Scientist: The site on this bacterial SMI1/KNR4 family protein features a tryptophan on a strand, with prolines and glycines nearby.

The target sequence is: MDILTRYLEAYESVIRGPVDAEVADAILTRHGVSNGSYRSWLLASGGGPIGPDWYDGVEELQQSQEKFKEEKWNVAGFVIGWDGAGNPIVLSNGGKILIEDHNFGGIHELAESFDELLAANIR

The starting minibinder, 74 residues long, is: SNYNSNPTPEERADYKKKLKEYTAELAETIAKFTDLLENPDDYTPIAFDALHAFYTTHIAYLTDEIAKLKAALA

The predicted pose of the binder on its target:
């Protein structure tokens, strides 16, 4: 059973559910996002938690980009979610999942890829 | 966040907007956390633990930010 299917089974009760590809792709294309693993997750889940952090659905993604810009973070990329302390979680152009910590500063790697992010938060 | 203890008029307007937004978000987050705690059997153990961790940390974060905003606006 692949990683995305395992995630969907484990998080079924807390995700929003599948979204229309045209809706998701309009947002992803606007922001130059071409990551296939992230796109597959967004389409199938519609947004929700992965481990202890929140990841946006199509209803939040545009507002999160605006908030990310207003708050003037150093990390570059497409914000995909937020931890509980208000730190942005970002999909980088290289496919790494990064987080910037507003308390200590610095940019940290949560995962080498979106698939690894999912795998790390499933049993 | 580190808020200016002597805010400019522009900063003061921004802080009032953030205070309103965070206060509403805190109330919503508390309601969602209460719902999680009252309905644990609606979730897998993984989903419950994920949401519990997020809500716990997010409530603490919002509470602290609201207190700092109020202090800066005083």
């Amino acid at each position: 059973m692949d990683i995305l299917t395992r995630y969907l089974e484990a998080y079924e009760s807390v995700i929003r559910g599948p979204v229309d590809a045209e809706v998701a792709d309009a947002i992803l294309t606007r922001h130059g996002v071409s990551n296939g693993s992230y796109r597959s997750w967004l389409l199938a889940s519609g947004g929700g938690p992965i481990g202890p952090d929140w990841y946006d659905g199509v209803e939040e993604l545009q507002q999160s980009q605006e908030k990310f810009k207003e708050e003037k973070w150093n990390v570059a990329g497409f914000v995909i979610g937020w931890d509980g302390a208000g730190n942005p979680i970002v999909l980088s152009n290289g496919g790494k999942i990064l987080i910037e910590d507003h308390n200590f500063g610095g940019i940290h790697e949560l995962a080498e890829s979106f698939d690894e992010l999912l795998a790390a938060n499933i049993r | 966040s580190n808020y200016n203890s002597n805010p400019t008029p522009e900063e003061r307007a921004d802080y009032k907007k953030k205070l309103k937004e965070y206060t509403a978000e805190l109330a919503e987050t508390i309601a969602k956390f209460t719902d999680l705690l009252e309905n644990p059997d609606d979730y897998t153990p993984i989903a419950f633990d994920a949401l519990h961790a997020f809500y716990t940390t997010h409530i603490a974060y919002l509470t602290d930010e609201i207190a700092k905003l109020k202090a800066a606006l005083a």

Colleague: The binder meets that site through its second helix and the preceding loop. All structures and outcomes here are computed predictions, not measurements.

Scientist: The binder's Leu51 rests against target Val14 and Pro49. What's the verdict on lysine in its place?

Colleague: Unfavorable: much weaker predicted binding, with no reliable placement on the target. These nonpolar partners probably offer a charged side chain nothing in return for shedding water.

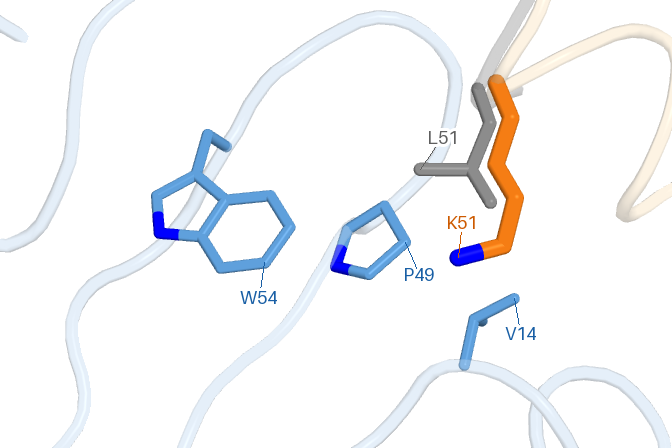
Lysine in place of Leu51, overlaid on the earlier pose near target Val14, Pro49 and Trp54, with the old side chain gray, the new orange and target residues blue. The close-ups each come from a single predicted structure, whose polar contacts are dashed; only those that persist from model to model count as bonds in the text.

Scientist: Binder Asp42 hydrogen-bonds through its backbone to target Ser13, and binder Ala50 touches target Gly51. Would glycine in place of Asp42 and arginine in place of Ala50 bind less well?

Colleague: Yes, far less well in the prediction, which finds no convincing arrangement. Arginine may be too long for that spot, or glycine may loosen the loop.

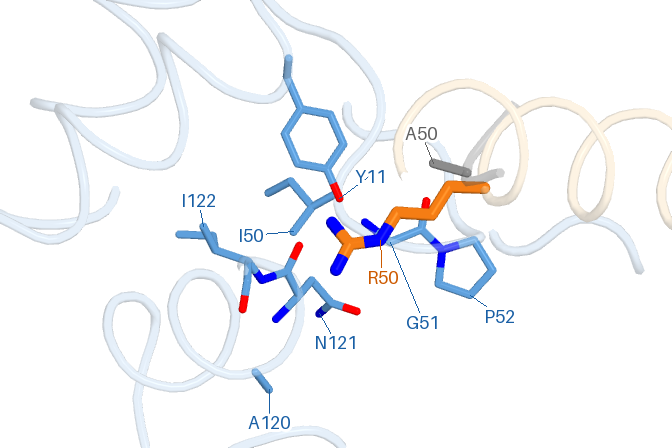
Arginine in place of Ala50, overlaid on the earlier pose near target Tyr11, Gly51 and Pro52.

Scientist: Binder Phe54 lies against target Asp53, Trp54, Asp83 and Gly84. What would you expect from methionine in place of Phe54, with tyrosine in place of Leu51?

Colleague: Probably much weaker binding, and the docking is uncertain. One change removes a flat ring and the other adds bulk; either could spoil the fit.

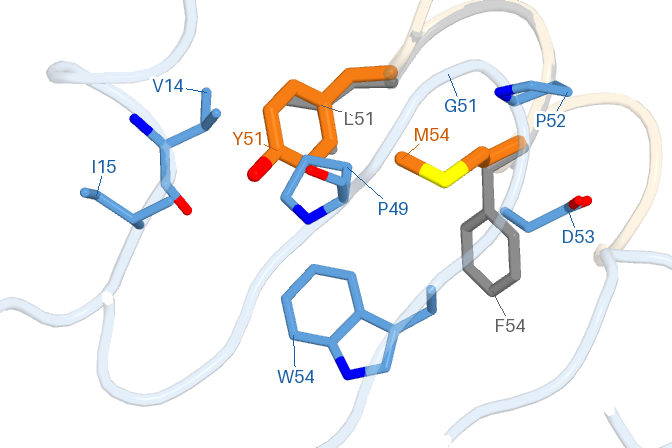
Methionine in place of Phe54 and tyrosine in place of Leu51, overlaid on the earlier pose near target Val14, Pro49 and Trp54.

Scientist: And the verdict on glutamate in place of that same Phe54, alone?

Colleague: Strongly unfavorable for predicted binding, with no dependable pose. It likely sacrifices ring packing while bringing negative charge toward the target's two aspartates.

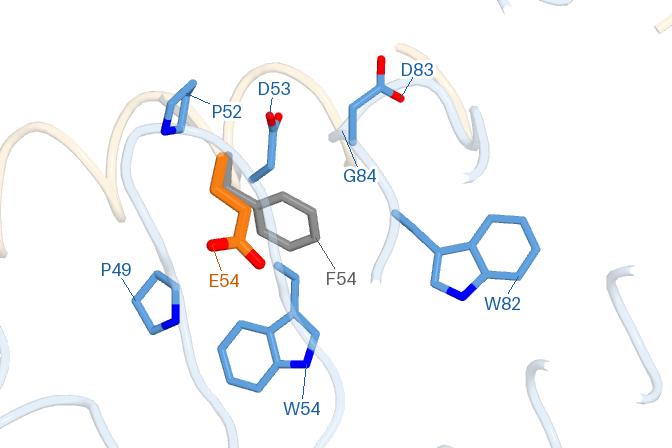
Glutamate in place of Phe54, overlaid on the earlier pose near target Asp53, Trp54 and Asp83.

Scientist: Binder Ala53 touches target Pro52. Would glutamate in place of Ala53, with tyrosine in place of Phe54, bind less well?

Colleague: Yes, much less well by computation, and the complex is poorly defined. The new charge or the added hydroxyl might be stranded against the target, but their effects can't be separated.

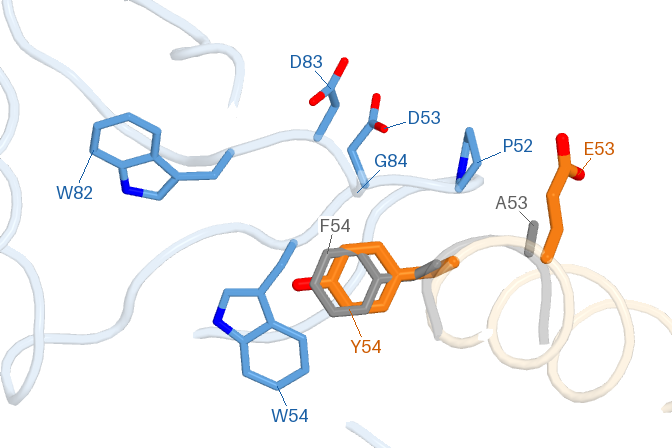
Tyrosine in place of Phe54 and glutamate in place of Ala53, overlaid on the earlier pose near target Pro52, Asp53 and Trp54.

Scientist: What should glutamine in place of Leu51 do, beside target Val14 and Pro49?

Colleague: Probably weaken binding sharply; no trustworthy pose emerges. Glutamine is neutral and roughly leucine's size, so polarity itself seems unwelcome there.

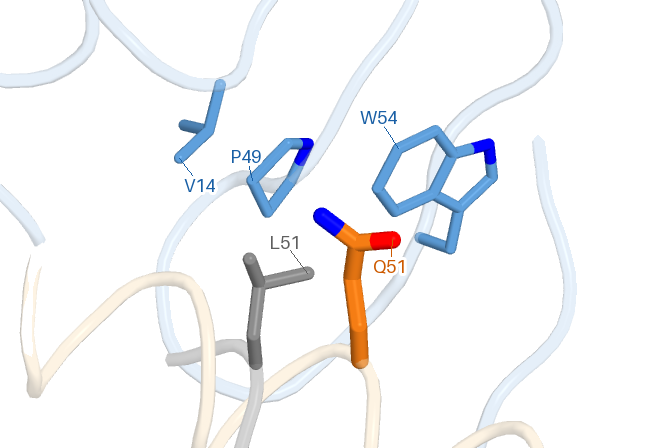
Glutamine in place of Leu51, with target Val14, Pro49 and Trp54.

Scientist: Binder Thr44 touches target Ala10 and hydrogen-bonds to its backbone. What's the verdict on glutamate in place of Thr44, plus valine in place of Ala50, by target Gly51?

Colleague: Favorable: much stronger predicted binding, so this becomes the working design. Glu44 lies along target Ala10 through Ser13, hydrogen-bonding to the backbones of Glu12 and Ser13 and to the serine's side chain. Val50 adds contact with target Tyr11 and Pro49, and binder Leu51 reaches target Trp54. These gains apparently outweigh the like charge of target Glu12 and the loss of binder Asp42's hydrogen bond and Ala53's contact, though neither change can claim the credit alone.

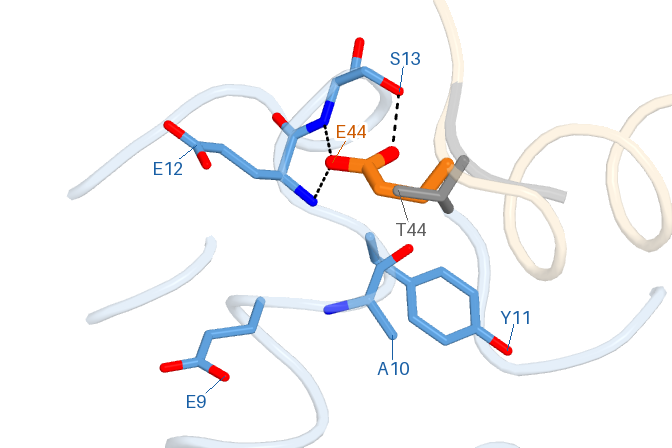
Glutamate in place of Thr44, with target Glu9 through Ser13.

Scientist: Binder Asp42 now only grazes target Ser13, while binder Phe54 covers target Pro52, Asp53, Trp54 and Gly84. Would glutamate in place of Asp42 and tryptophan in place of Phe54 bind less well than the working design?

Colleague: Yes, less well, as modelled. Glu42 stays marginal. The new tryptophan trades target Pro52 for Asp83, and binder Leu51 loses target Pro49, so the larger ring may shift the helix.

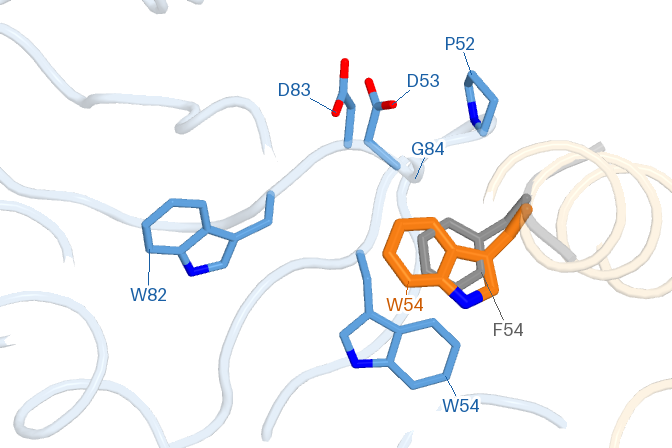
Tryptophan in place of Phe54, with target Pro52, Asp53, Trp54 and Asp83.

Scientist: Binder Glu44 holds the target's Glu12 and Ser13, and binder Leu51 meets target Val14, Pro49 and Trp54. What would glutamine in place of Glu44 and arginine in place of Leu51 do?

Colleague: Probably weaken binding greatly, leaving the binder's position unresolved. Arginine likely suits that nonpolar patch as poorly as lysine, though glutamine could contribute too.

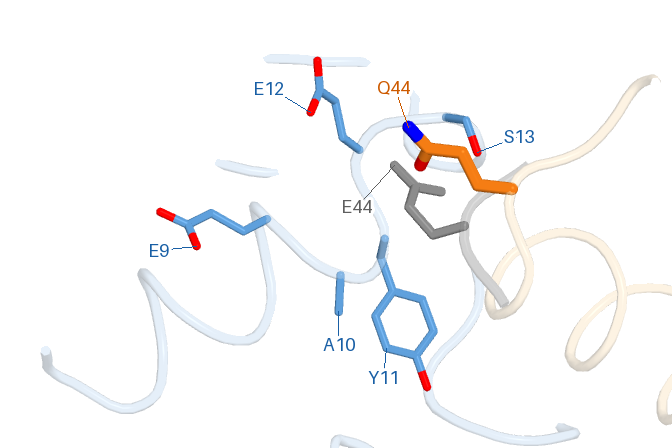
Glutamine in place of Glu44, with target Glu9 through Ser13.

Scientist: Binder Val50 contacts target Tyr11, Pro49 and Gly51. What's the verdict on isoleucine in place of Val50, with phenylalanine in place of Leu51?

Colleague: Unfavorable: far weaker predicted binding, without a credible pose. Both changes stay hydrophobic but add volume, which suggests crowding at one or both positions.

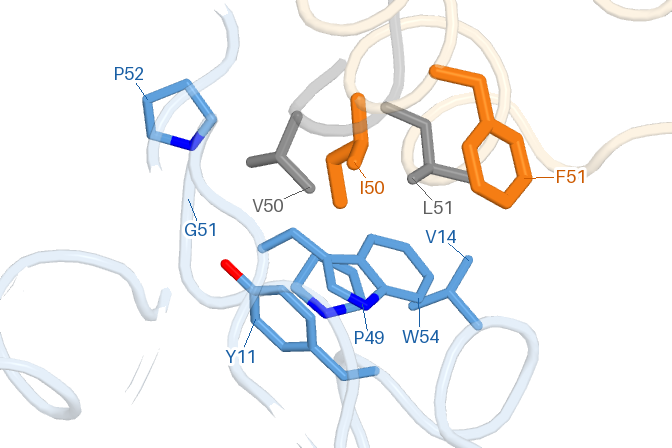
Isoleucine in place of Val50 and phenylalanine in place of Leu51, with target Tyr11, Val14, Pro49 and Trp54.

Scientist: Would glutamine in place of Glu44 alone, beside target Glu12 and Ser13, bind less well?

Colleague: Yes, far less well in the prediction, despite removing a like-charge pairing. Gln44 still hydrogen-bonds to target Ser13, but swaps the backbone of Glu12 for that of Glu9 and loses the close packing. A carboxylate accepts hydrogen bonds at both oxygens, which probably suits this loop's backbone NH groups better.

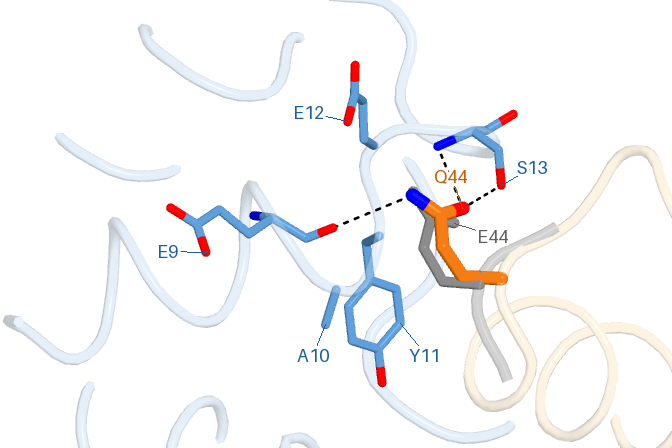
Glutamine in place of Glu44, with target Glu9, Glu12 and Ser13.

Scientist: What do you expect from serine in place of Val50, against target Tyr11, Pro49 and Gly51?

Colleague: Probably stronger binding, and the working design takes it on alongside Glu44. Ser50 gives up target Pro49 but hydrogen-bonds to Tyr11 and the backbone of Gly51. Binder Ile46, Ala47 and Ala53 gain contact with target Ala10, Tyr11 and Pro52, respectively. A small hydroxyl side chain seems to satisfy polar partners while letting the helix settle.

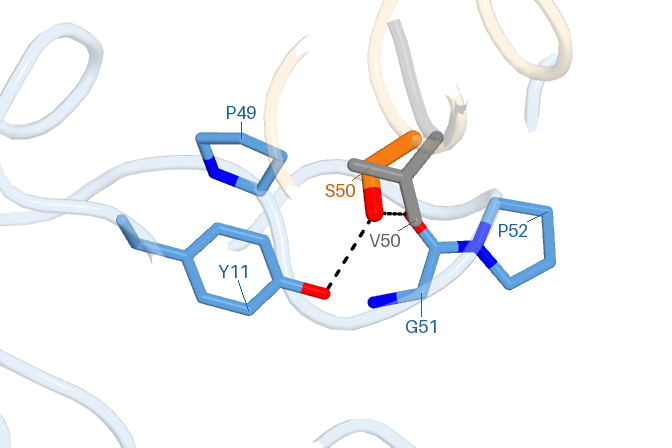
Serine in place of Val50, with target Tyr11, Pro49 and Gly51.

Scientist: Binder Tyr43 leans on target Val14, and binder Ile46 on target Ala10, Tyr11 and Ile122. What's the verdict on glycine in place of Tyr43 and histidine in place of Ile46?

Colleague: Unfavorable: weaker predicted binding. Gly43 makes no lasting contact, while His46 keeps the same partners and Ser50 picks up target Pro49. Losing the tyrosine's cover may be the cost, or histidine may be too polar.

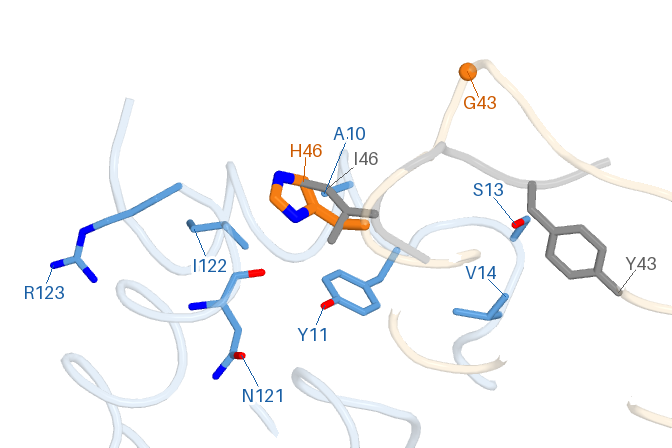
Histidine in place of Ile46 and glycine in place of Tyr43, with target Ala10, Tyr11, Val14 and Ile122.

Scientist: Binder Tyr61 sits against target Ala85. Would leucine in place of Tyr61 bind less well?

Colleague: Yes, less well, according to the prediction. Leucine still touches Ala85, though binder Ile46 loses target Ala10 far along the helix. The contacts don't clearly explain the drop.

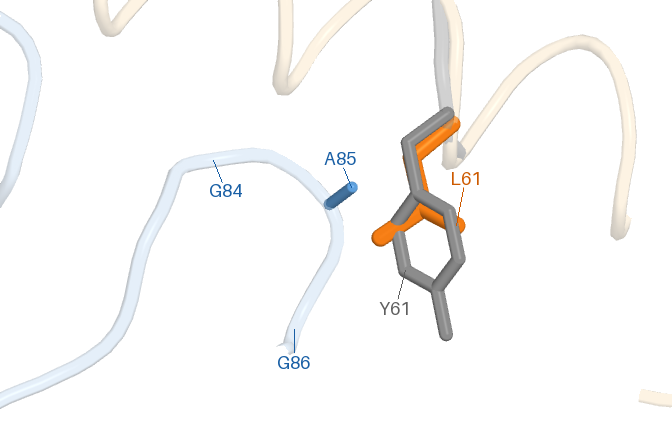
Leucine in place of Tyr61, with target Gly84, Ala85 and Gly86.

Scientist: Binder Lys68 has no regular partner on the target. What would glutamine in its place do to binding?

Colleague: Probably nothing. Glutamine stays clear of the target too, which presumably explains it, and the working design keeps lysine.

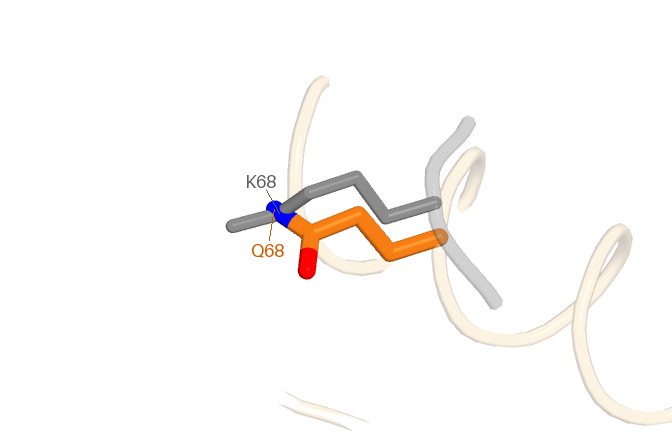
Glutamine in place of Lys68, with no target residue close enough to draw.

Scientist: What's the verdict on tyrosine in place of Ile46, by target Ala10, Tyr11 and Ile122, with glutamate in place of Leu51, by target Val14, Pro49 and Trp54?

Colleague: Unfavorable: much weaker predicted binding, and no settled pose. A charge in leucine's nonpolar niche is a likely cause, though tyrosine's own effect is unknown.

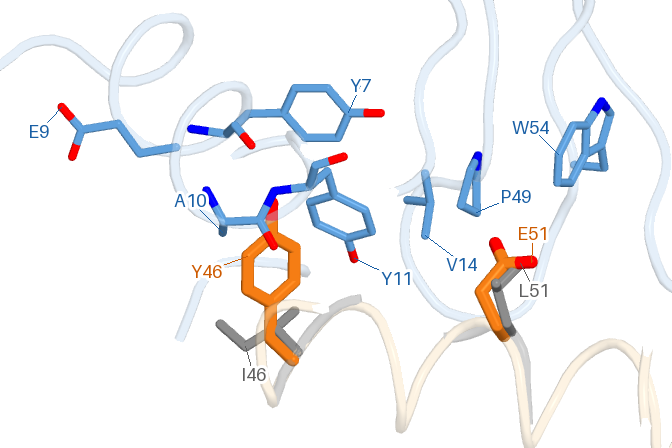
Tyrosine in place of Ile46 and glutamate in place of Leu51, overlaid on the earlier pose near target Tyr11, Val14 and Trp54.

Scientist: Which design is best overall?

Colleague: The one with glutamate in place of Thr44 and serine in place of Ala50. Its interface is confidently modelled, and its predicted binding is far stronger than the starting design's.

Its sequence is: SNYNSNPTPEERADYKKKLKEYTAELAETIAKFTDLLENPDDYEPIAFDSLHAFYTTHIAYLTDEIAKLKAALA

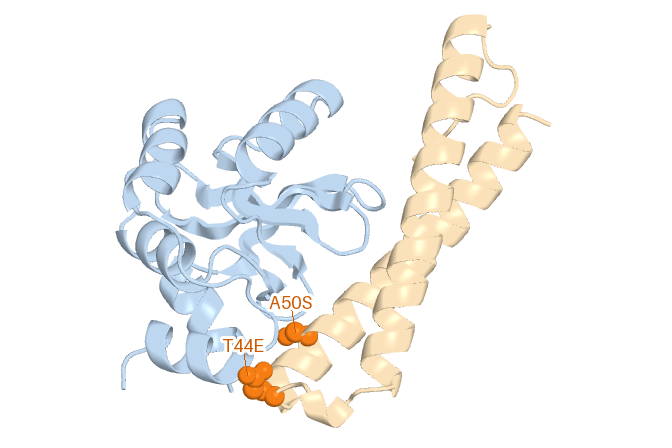
The whole final complex, with the target pale blue, the binder pale orange and the side chains that differ from the start as orange spheres.

Scientist: So what does this target want from a binder?

Colleague: The predictions favor a nonpolar core with well-placed hydrogen bonds beside it. The core is binder Leu51 against target Val14, Pro49 and Trp54, and binder Phe54 across target Pro52 through Trp54, Asp83 and Gly84. Binder position 44 favors glutamate for the loop at target Glu12 and Ser13, and position 50 favors serine for target Tyr11 and Gly51. Tyr61 is worth keeping, as are Tyr43 and Ile46, though that pair's evidence comes from combined changes. Binder His58, which hydrogen-bonds to target Gly84's backbone, is untested.

The predictions argue against polar or charged side chains at binder position 51, an acid at 54, and glutamine at 44. Extra bulk at 50, 51 or 54 also looks risky, although those variants all carry a second change.